The target is a MoaD family protein from Methanosarcinales, possibly a single domain of it, and the binder is a helical minibinder of 86 residues. Every structure and outcome here is computed, and none rests on a binding measurement.

Target sequence: MVIVKFFSTLRNITEVREAIIEQEGSVYDILNALLSNYGDLKEAIFDEKGDIYINILLNGRNIEYLNGPATMVSQHDTLYLFPPIAGG

Starting design: EKIIEKFIKYVKKEYSYNAPYAEIFEDPGSKDYKKAKEFLKKAVEYFKEGKLEEFEEDLDEYYEETGNLYIVEAIIDFISFLKKNL

A model of the two together, with the target as the first chain:
């Protein structure tokens, strides 16, 4: 199982601290599976073009320094979702 | 405890592609270094007490106040490190 942890405003949207996704795949795949239960996250995670604009850590490593949304996630991994901090 | 020193040494060896936040630990006199060590010490205490969820709330508050993702990355990576070494 993959654990997804929500931080900041994302927790306000989901009303939970974490969700469990019973599949493996890319970060993109895990996020899409997440939307099945938390549809309100779509506009909080993806921009108008469908690109991810939040900060995502795979076990503490930012996916931008890995393979981005194509980074593969395994069944014991934890994703940490942090929304961008607005300038004030 | 010496686990914090072991982590910092480990992260400095893994520098560049996988842990760019490691630059935080290059200047011991900096505010970022001091703050990161403060959080590392708290992480050890909360981990030993089984209270990591409460610590994650403290980290969330820090991120909301500062936007300092590098410290957040360092601390979350340290939690993974603790699980492997404790």
């Amino acid at each position: 199982m993959v654990i997804v942890k929500f931080f900041s405003t994302l927790r306000n949207i989901t009303e939970v601290r974490e969700a469990i996704i019973e599949q493996e795949g890319s970060v993109y795949d895990i996020l899409n599976a997440l939307l099945s239960n938390y549809g309100d996250l779509k506009e909080a995670i993806f921009d108008e073009k469908g690109d991810i604009y939040i900060n995502i850590l795979l076990n503490g490593r930012n996916i931008e320094y890995l393979n981005g949304p194509a980074t593969m996630v395994s069944q014991h991994d934890t994703l940490y979702l942090f929304p961008p901090i607005a300038g004030g | 405890e010496k686990i914090i020193e072991k982590f910092i040494k480990y992260v400095k060896k893994e520098y560049s592609y996988n842990a760019p936040y490691a630059e935080i630990f290059e200047d011991p006199g900096s505010k970022d270094y001091k703050k990161a060590k403060e959080f590392l010490k708290k992480a050890v205490e909360y981990f030993k007490e089984g209270k990591l969820e409460e610590f994650e709330e403290d980290l969330d508050e820090y991120y909301e106040e500062t936007g300092n993702l590098y410290i957040v990355e360092a601390i979350i990576d340290f939690i993974s490190f603790l699980k492997k070494n404790l």

The binder sits on the target mainly through helices 4 and 5. From helix 4, its E56, E57 and D60 form salt bridges with the target's K5, R17 and R11, respectively, while its Y63 lies against the target's F82 and I85. From helix 5, its L69, V72, E73 and I76 cover a surface formed by the target's N55, L57, G60, Y80 and F82. To one side, the binder's D77 pairs with the target's R61, and its P20 rests on the target's Y65.

Each step makes one or more substitutions in the binder and is compared with the parent sequence, the best design up to that point.

## Step 1: Position 77

What happens when we change D to S at position 77, in helix 5?

Prediction: Computed binding stays about the same. The binder's D77 lies against the target's G60 and R61, forming a salt bridge with the arginine. Serine gives up the charge and instead hydrogen bonds to the backbone of G60. Either the new bond compensates or the salt bridge is worth little. We keep the parent sequence.

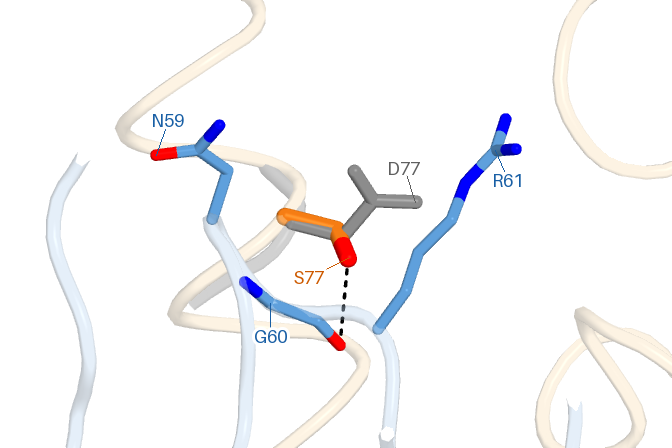
D to S at position 77 beside the target's N59, G60 and R61, with the old side chain gray, the new one orange and target residues blue. Here and below, any dashes link polar atoms that lie close in one sampled model; the text follows the consensus of the predictions, so the two can differ.

## Step 2: Positions 57 and 80

How does the design respond to E to D at position 57, in helix 4, together with S to T at position 80, in helix 5?

Prediction: There is no real change in computed binding. The shorter D57 stops packing against the target's R17 but keeps that salt bridge and adds one with R11. The binder's T80 hydrogen bonds to the backbone of the target's N59, which serine only grazes. Extra polar contacts need not bring a net gain, perhaps because these groups already bond well with water. Neither substitution is kept.

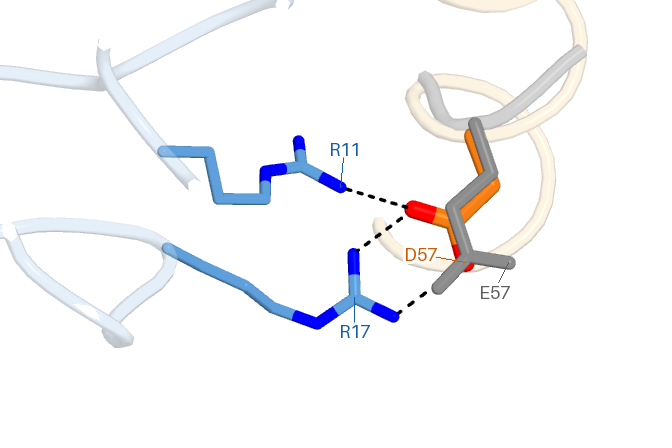
E to D at position 57, with the target's R11 and R17.

## Step 3: Position 1

What should we expect from E to S at position 1, at the start of the chain?

Prediction: The design is predicted to bind better. Neither residue makes a lasting contact with the target, so the contacts do not explain the gain. S1 joins the parent sequence.

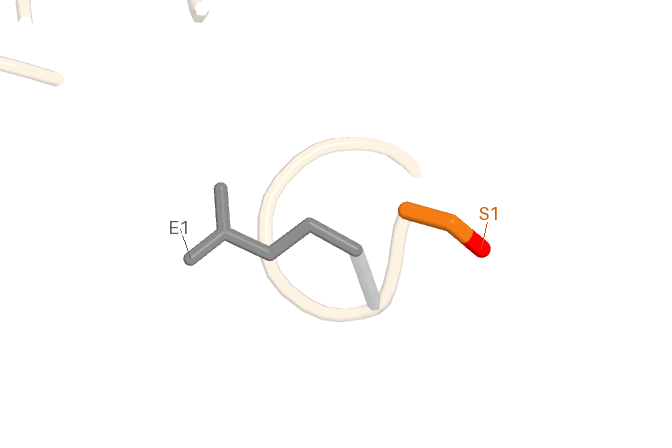
E to S at position 1, with no target residue near enough to be drawn.

## Step 4: Position 76

What comes of I to A at position 76, in helix 5?

Prediction: Computed binding goes down. The binder's I76 fits against the target's L57, G60, Y80 and F82, whereas alanine reaches only Y80. A branched hydrocarbon side chain suits this largely nonpolar patch, and trimming it to a methyl group probably leaves the space underfilled. I76 stays.

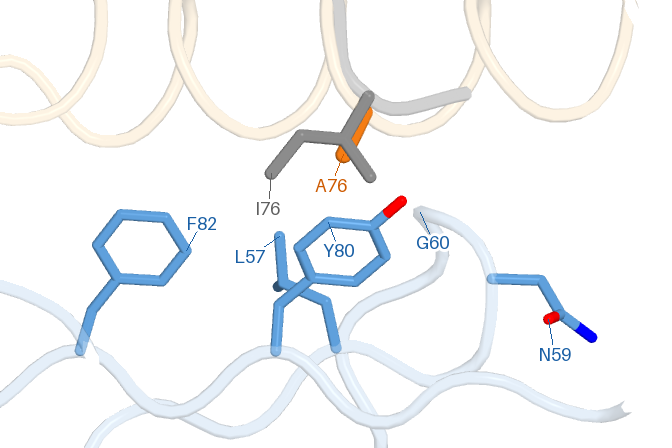
I to A at position 76, among the target's L57, N59, G60, Y80 and F82.

## Step 5: Position 18

How does N to D at position 18, in the loop before helix 2, affect the design?

Prediction: It is predicted to bind about as well as before. The binder's N18 hydrogen bonds to the target's R61 and rests against Y65 and L66. Aspartate only brushes R61 and Y65, forming no salt bridge despite its charge. The asparagine's contacts seem to matter little, and the parent sequence stands.

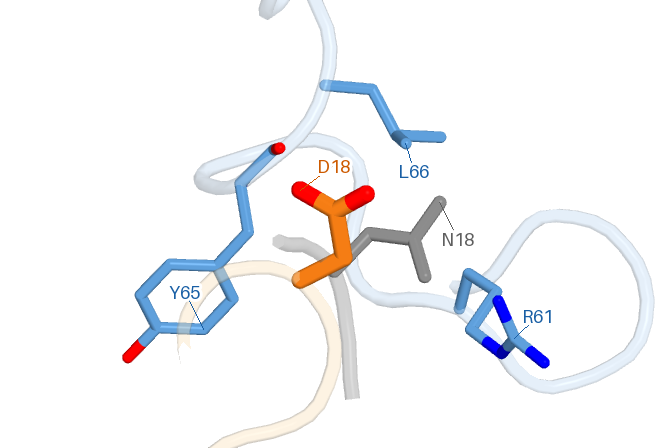
N to D at position 18, near the target's R61, Y65 and L66.

## Step 6: Position 57

And what does E to D at position 57 do on its own?

Prediction: Computed binding holds steady. In the current parent sequence, E57 already forms salt bridges with the target's R11 and R17. Aspartate keeps both and loses only the packing against R17. Either length of acidic side chain appears to serve between these arginines, and E57 remains.

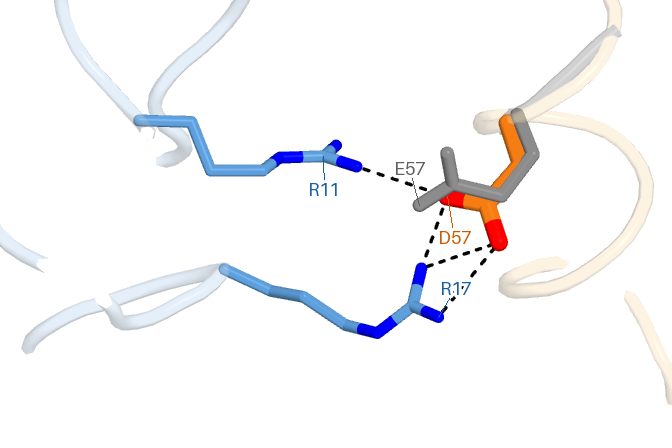
E to D at position 57, facing the target's R11 and R17.

## Step 7: Positions 60 and 76

What follows from D to E at position 60, in helix 4, combined with I to K at position 76?

Prediction: The design is predicted to bind far worse. In the parent sequence, D60 lies against the target's F7, hydrogen bonds to the backbone of S8 and pairs with R11, while I76 fills the nonpolar patch. The variant cannot be placed on the target reliably, so we cannot read its contacts.

Lysine is the likelier culprit, since burying a charge against the target's L57 and F82 should be costly and step 4 shows that position 76 is sensitive. The longer acid at position 60 may also contribute. Both substitutions are dropped.

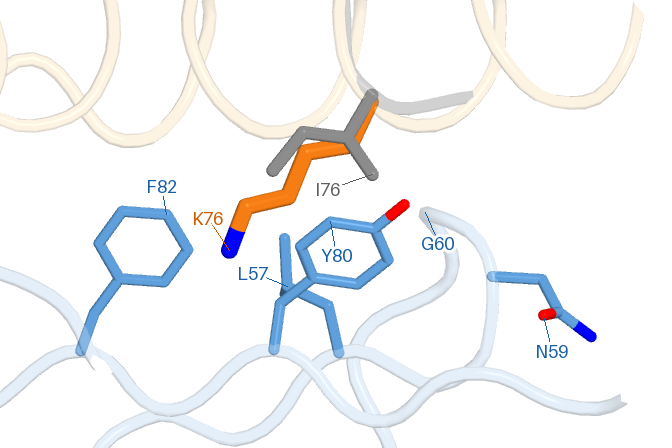
I to K at position 76, laid onto the parent's pose, with the target's L57, N59, G60, Y80 and F82.

## Step 8: Positions 60 and 77

Suppose we change D to W at position 60 and D to I at position 77. Where does that leave us?

Prediction: Computed binding is roughly unchanged. The binder's W60 gives up the aspartate's polar bonds but spreads over the target's F7, S8, F82 and P83. Its I77 still touches the target's G60 and R61, without a salt bridge. Nearby, the binder's E56 gains a hydrogen bond to the target's Y80, while its Y63 loses one to the backbone of P83. New packing may offset the lost polar contacts. The parent sequence is retained.

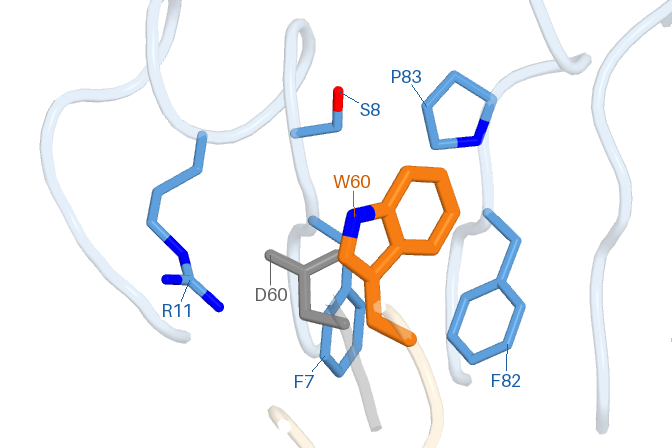
D to W at position 60, with the target's F7, S8, R11, F82 and P83.

## Step 9: Positions 10 and 60

What is the effect of Y to F at position 10, in helix 1, along with D to A at position 60?

Prediction: The variant is predicted to bind much as its parent does. Either ring at position 10 only skims the target's R61. A60 keeps contact with the target's F7 but loses the bonds to S8 and R11, and a little packing by the binder's E56 and I76 also disappears.

With both tryptophan and alanine tolerated, though each alongside another substitution, D60 looks less important than its many contacts suggest. Nothing is carried forward.

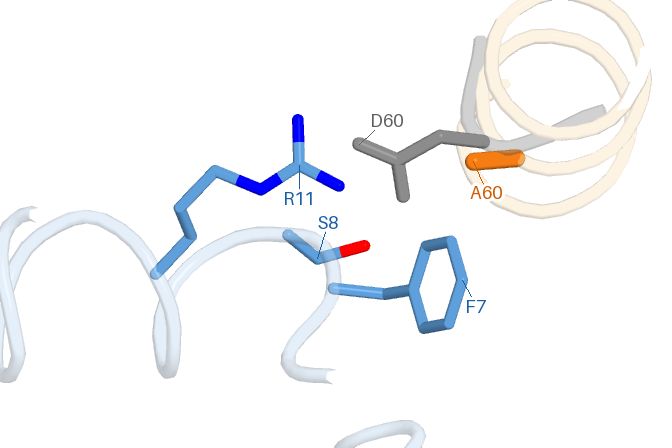
D to A at position 60, beside the target's F7, S8 and R11.

## Step 10: Positions 69 and 82

How do we fare with L to M at position 69 and L to M at position 82, both in the binder's helix 5?

Prediction: Computed binding goes up. The binder's L69 touches only the target's N55, while the longer, flexible methionine also reaches L57 and F82, extending the nonpolar contact around I76. The binder's position 82 has no stable target contact with either residue. M69 is therefore the more plausible source of the gain, although it is not tested alone. Both methionines enter the parent sequence.

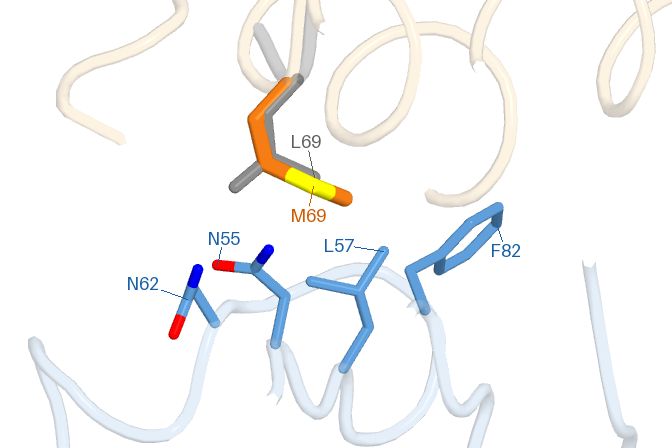
L to M at position 69, with the target's N55, L57, N62 and F82.

## Step 11: Positions 60, 63 and 73

What happens with D to L at position 60 and Y to L at position 63, in helix 4, plus E to A at position 73, in helix 5?

Prediction: Computed binding goes down sharply. L60 retains only the contact with the target's F7. L63 still meets the target's F82 and I85, but lacks the tyrosine's hydrogen bonds to N55 and the backbone of P83. A73 loses the glutamate's hydrogen bond to the target's N62 and most of its contact with L57.

Since position 60 tolerates other nonpolar residues, suspicion falls on positions 63 and 73, which this step cannot separate. None of the substitutions is kept.

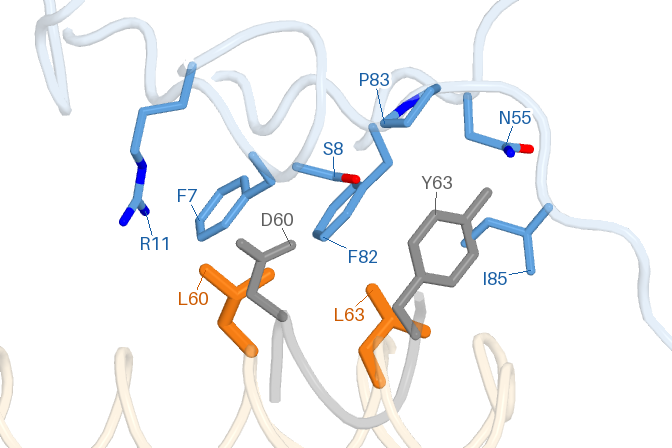
Y to L at position 63 and D to L at position 60, with the target's F7, S8, R11, N55, F82, P83 and I85.

## Step 12: Positions 17, 70 and 76

What do we get from Y to R at position 17, in the loop before helix 2, Y to N at position 70, in helix 5, and I to A at position 76?

Prediction: This combination is predicted to bind much worse. Both binder tyrosines lightly touch the target's Y65, and their replacements make no lasting target contact. A76 reaches the target's G60 and Y80 but again loses L57 and F82. The drop exceeds that from alanine alone in step 4, so the tyrosines may contribute, perhaps by supporting the binder's fold, though the parent sequence has also changed since then. We discard the variant.

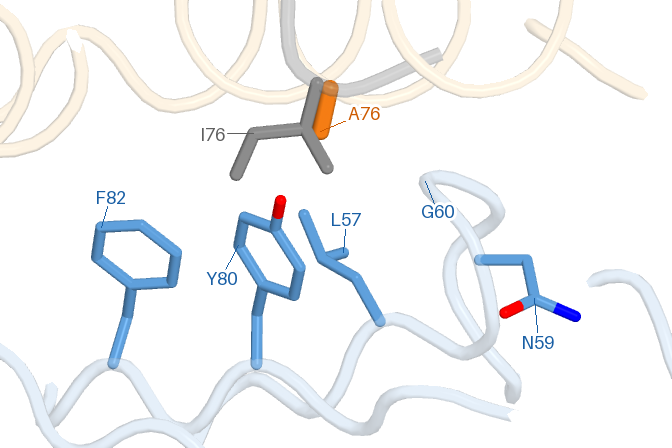
I to A at position 76, with the target's L57, N59, G60, Y80 and F82.

## Step 13: Positions 21, 60 and 63

How does the design take Y to P at position 21, in helix 2, with D to T at position 60 and Y to E at position 63?

Prediction: Computed binding goes down by a wide margin. Position 21 trades a faint contact with the target's R61 for one with Y65, and T60 hardly reaches the target's F7. E63 loses the tyrosine's packing and hydrogen bonds, merely brushing the target's S8 and F82. A carboxylate is a poor match for the nonpolar surface of F82 and I85, but the proline could also disturb its helix, so the cause remains uncertain. The parent sequence is unchanged.

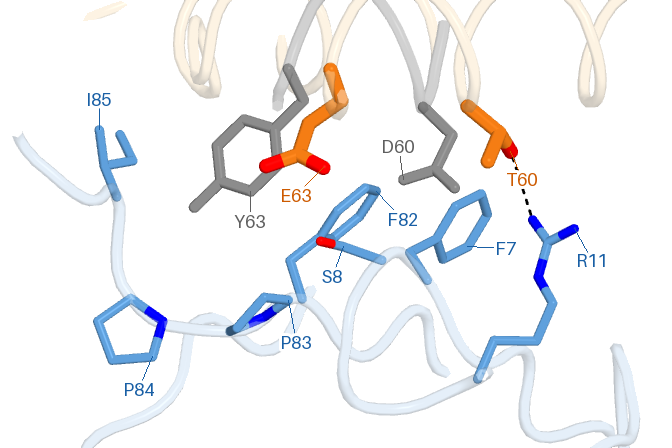
Y to E at position 63 and D to T at position 60, near the target's F7, S8, R11, F82, P83, P84 and I85.

## Step 14: Position 63

What does Y to M at position 63 do by itself?

Prediction: The design is predicted to bind far worse. Methionine touches the target's F82 but loses I85 and the hydrogen bonds to N55 and P83. The binder's M69 picks up contact with I85, evidently without making up the difference.

This step isolates position 63. Leucine, glutamate and methionine all lack the tyrosine's broad ring and hydroxyl, and all appear in designs with large predicted losses. We can infer that nonpolar character alone is not enough here, though not whether the ring or the hydroxyl matters more. Y63 stays.

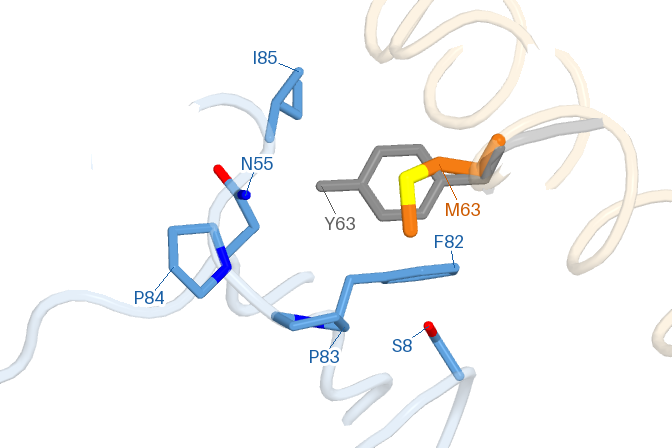
Y to M at position 63, with the target's S8, N55, F82, P83, P84 and I85.

## Step 15: Position 19

What results from A to D at position 19, just before helix 2?

Prediction: Computed binding goes down. The binder's A19 rests against the target's R61, and aspartate forms a salt bridge with it. Meanwhile R61 loses its salt bridge with the binder's E14 and its packing against D77, and the binder's N18 leaves the target's L66. The new salt bridge thus seems only to replace an old one, possibly at the cost of drawing a charge out of water. A19 is retained.

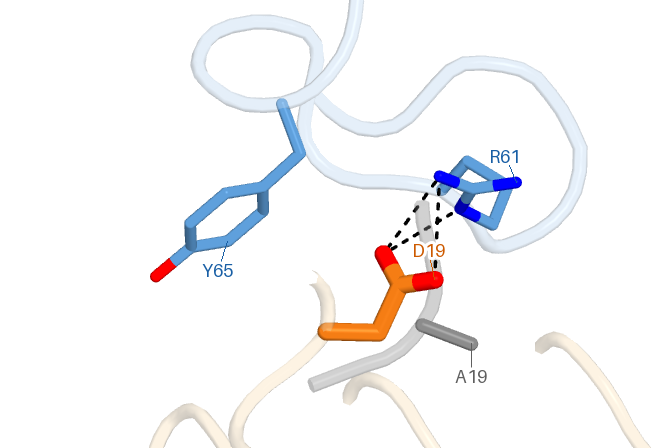
D in place of A at position 19, beside the target's R61 and Y65.

## Step 16: Positions 10 and 18

What should we make of Y to L at position 10 paired with N to I at position 18?

Prediction: Computed binding shows little change. L10 loses the tyrosine's faint contact with the target's R61, and I18 gives up packing against the target's L66, only grazing R61 and Y65. The binder's Y15 moves against R61 as E14 loses its salt bridge there. As in steps 5 and 9, these peripheral positions seem permissive. We stay with the parent sequence.

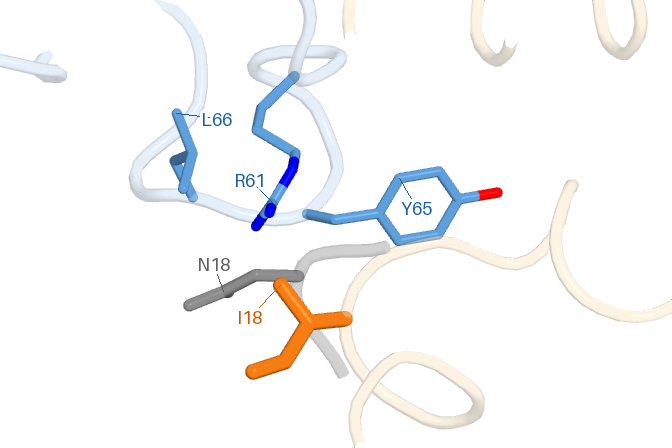
N to I at position 18, with the target's R61, Y65 and L66.

## Step 17: Positions 19, 58 and 64

What is the effect of A to P at position 19, together with D to I at position 58 and E to N at position 64, both in helix 4?

Prediction: The design is predicted to bind better. N64 packs against and hydrogen bonds to the target's S8, just as glutamate does. Position 58 stays clear of the target, and P19 loses the alanine's contact with the target's R61. The notable addition comes from the binder's Y17, which now lies against the target's R61 and Y65 and hydrogen bonds to the backbone of N62.

Proline may shape the loop so that this tyrosine can settle in, but no substitution here is tested alone. The contacts lost in step 15 are lost here too, so they are unlikely to explain that drop by themselves. All three substitutions are carried forward.

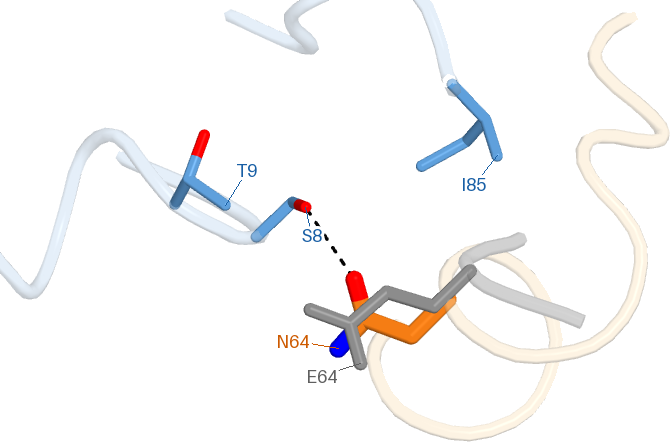
E to N at position 64, near the target's S8, T9 and I85.

## The resulting design

The best design overall comes from step 17. It carries E to S at position 1, A to P at position 19, D to I at position 58, E to N at position 64, and L to M at positions 69 and 82. It is predicted to bind far better than the starting design, and its interface is modelled with confidence.

Final design: SKIIEKFIKYVKKEYSYNPPYAEIFEDPGSKDYKKAKEFLKKAVEYFKEGKLEEFEEILDEYYNETGNMYIVEAIIDFISFMKKNL

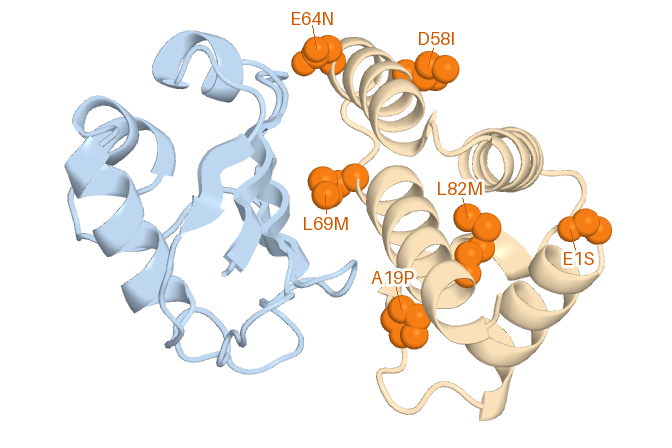
The whole final complex, with the target pale blue, the binder pale orange and the side chains that differ from the start as orange spheres.

## What this target wants

The predictions favor a binder that covers the surface around the target's L57, Y80, F82 and I85. The clearest requirements are tyrosine at binder position 63, lying on the target's F82 and I85 and bonding to the backbone of P83, and a bulky nonpolar residue such as isoleucine at position 76. The binder's V72 and E73 complete this region, and methionine at position 69 probably strengthens it.

Around that center, the predictions allow more freedom. The binder's acidic E56, E57 and D60 complement the target's K5, R17 and R11, but position 57 accepts either acid, and positions 60 and 77 can lose their charge in some variants with little predicted cost. The best design also places N64 against the target's S8 and lays Y17, near P19, across the target's R61, Y65 and L66.

The predictions argue against replacing Y63 with a nonaromatic residue, shrinking I76, placing aspartate at position 19 and, less certainly, putting a charge at position 76. On this target, they favor keeping the center well filled over adding salt bridges at the rim.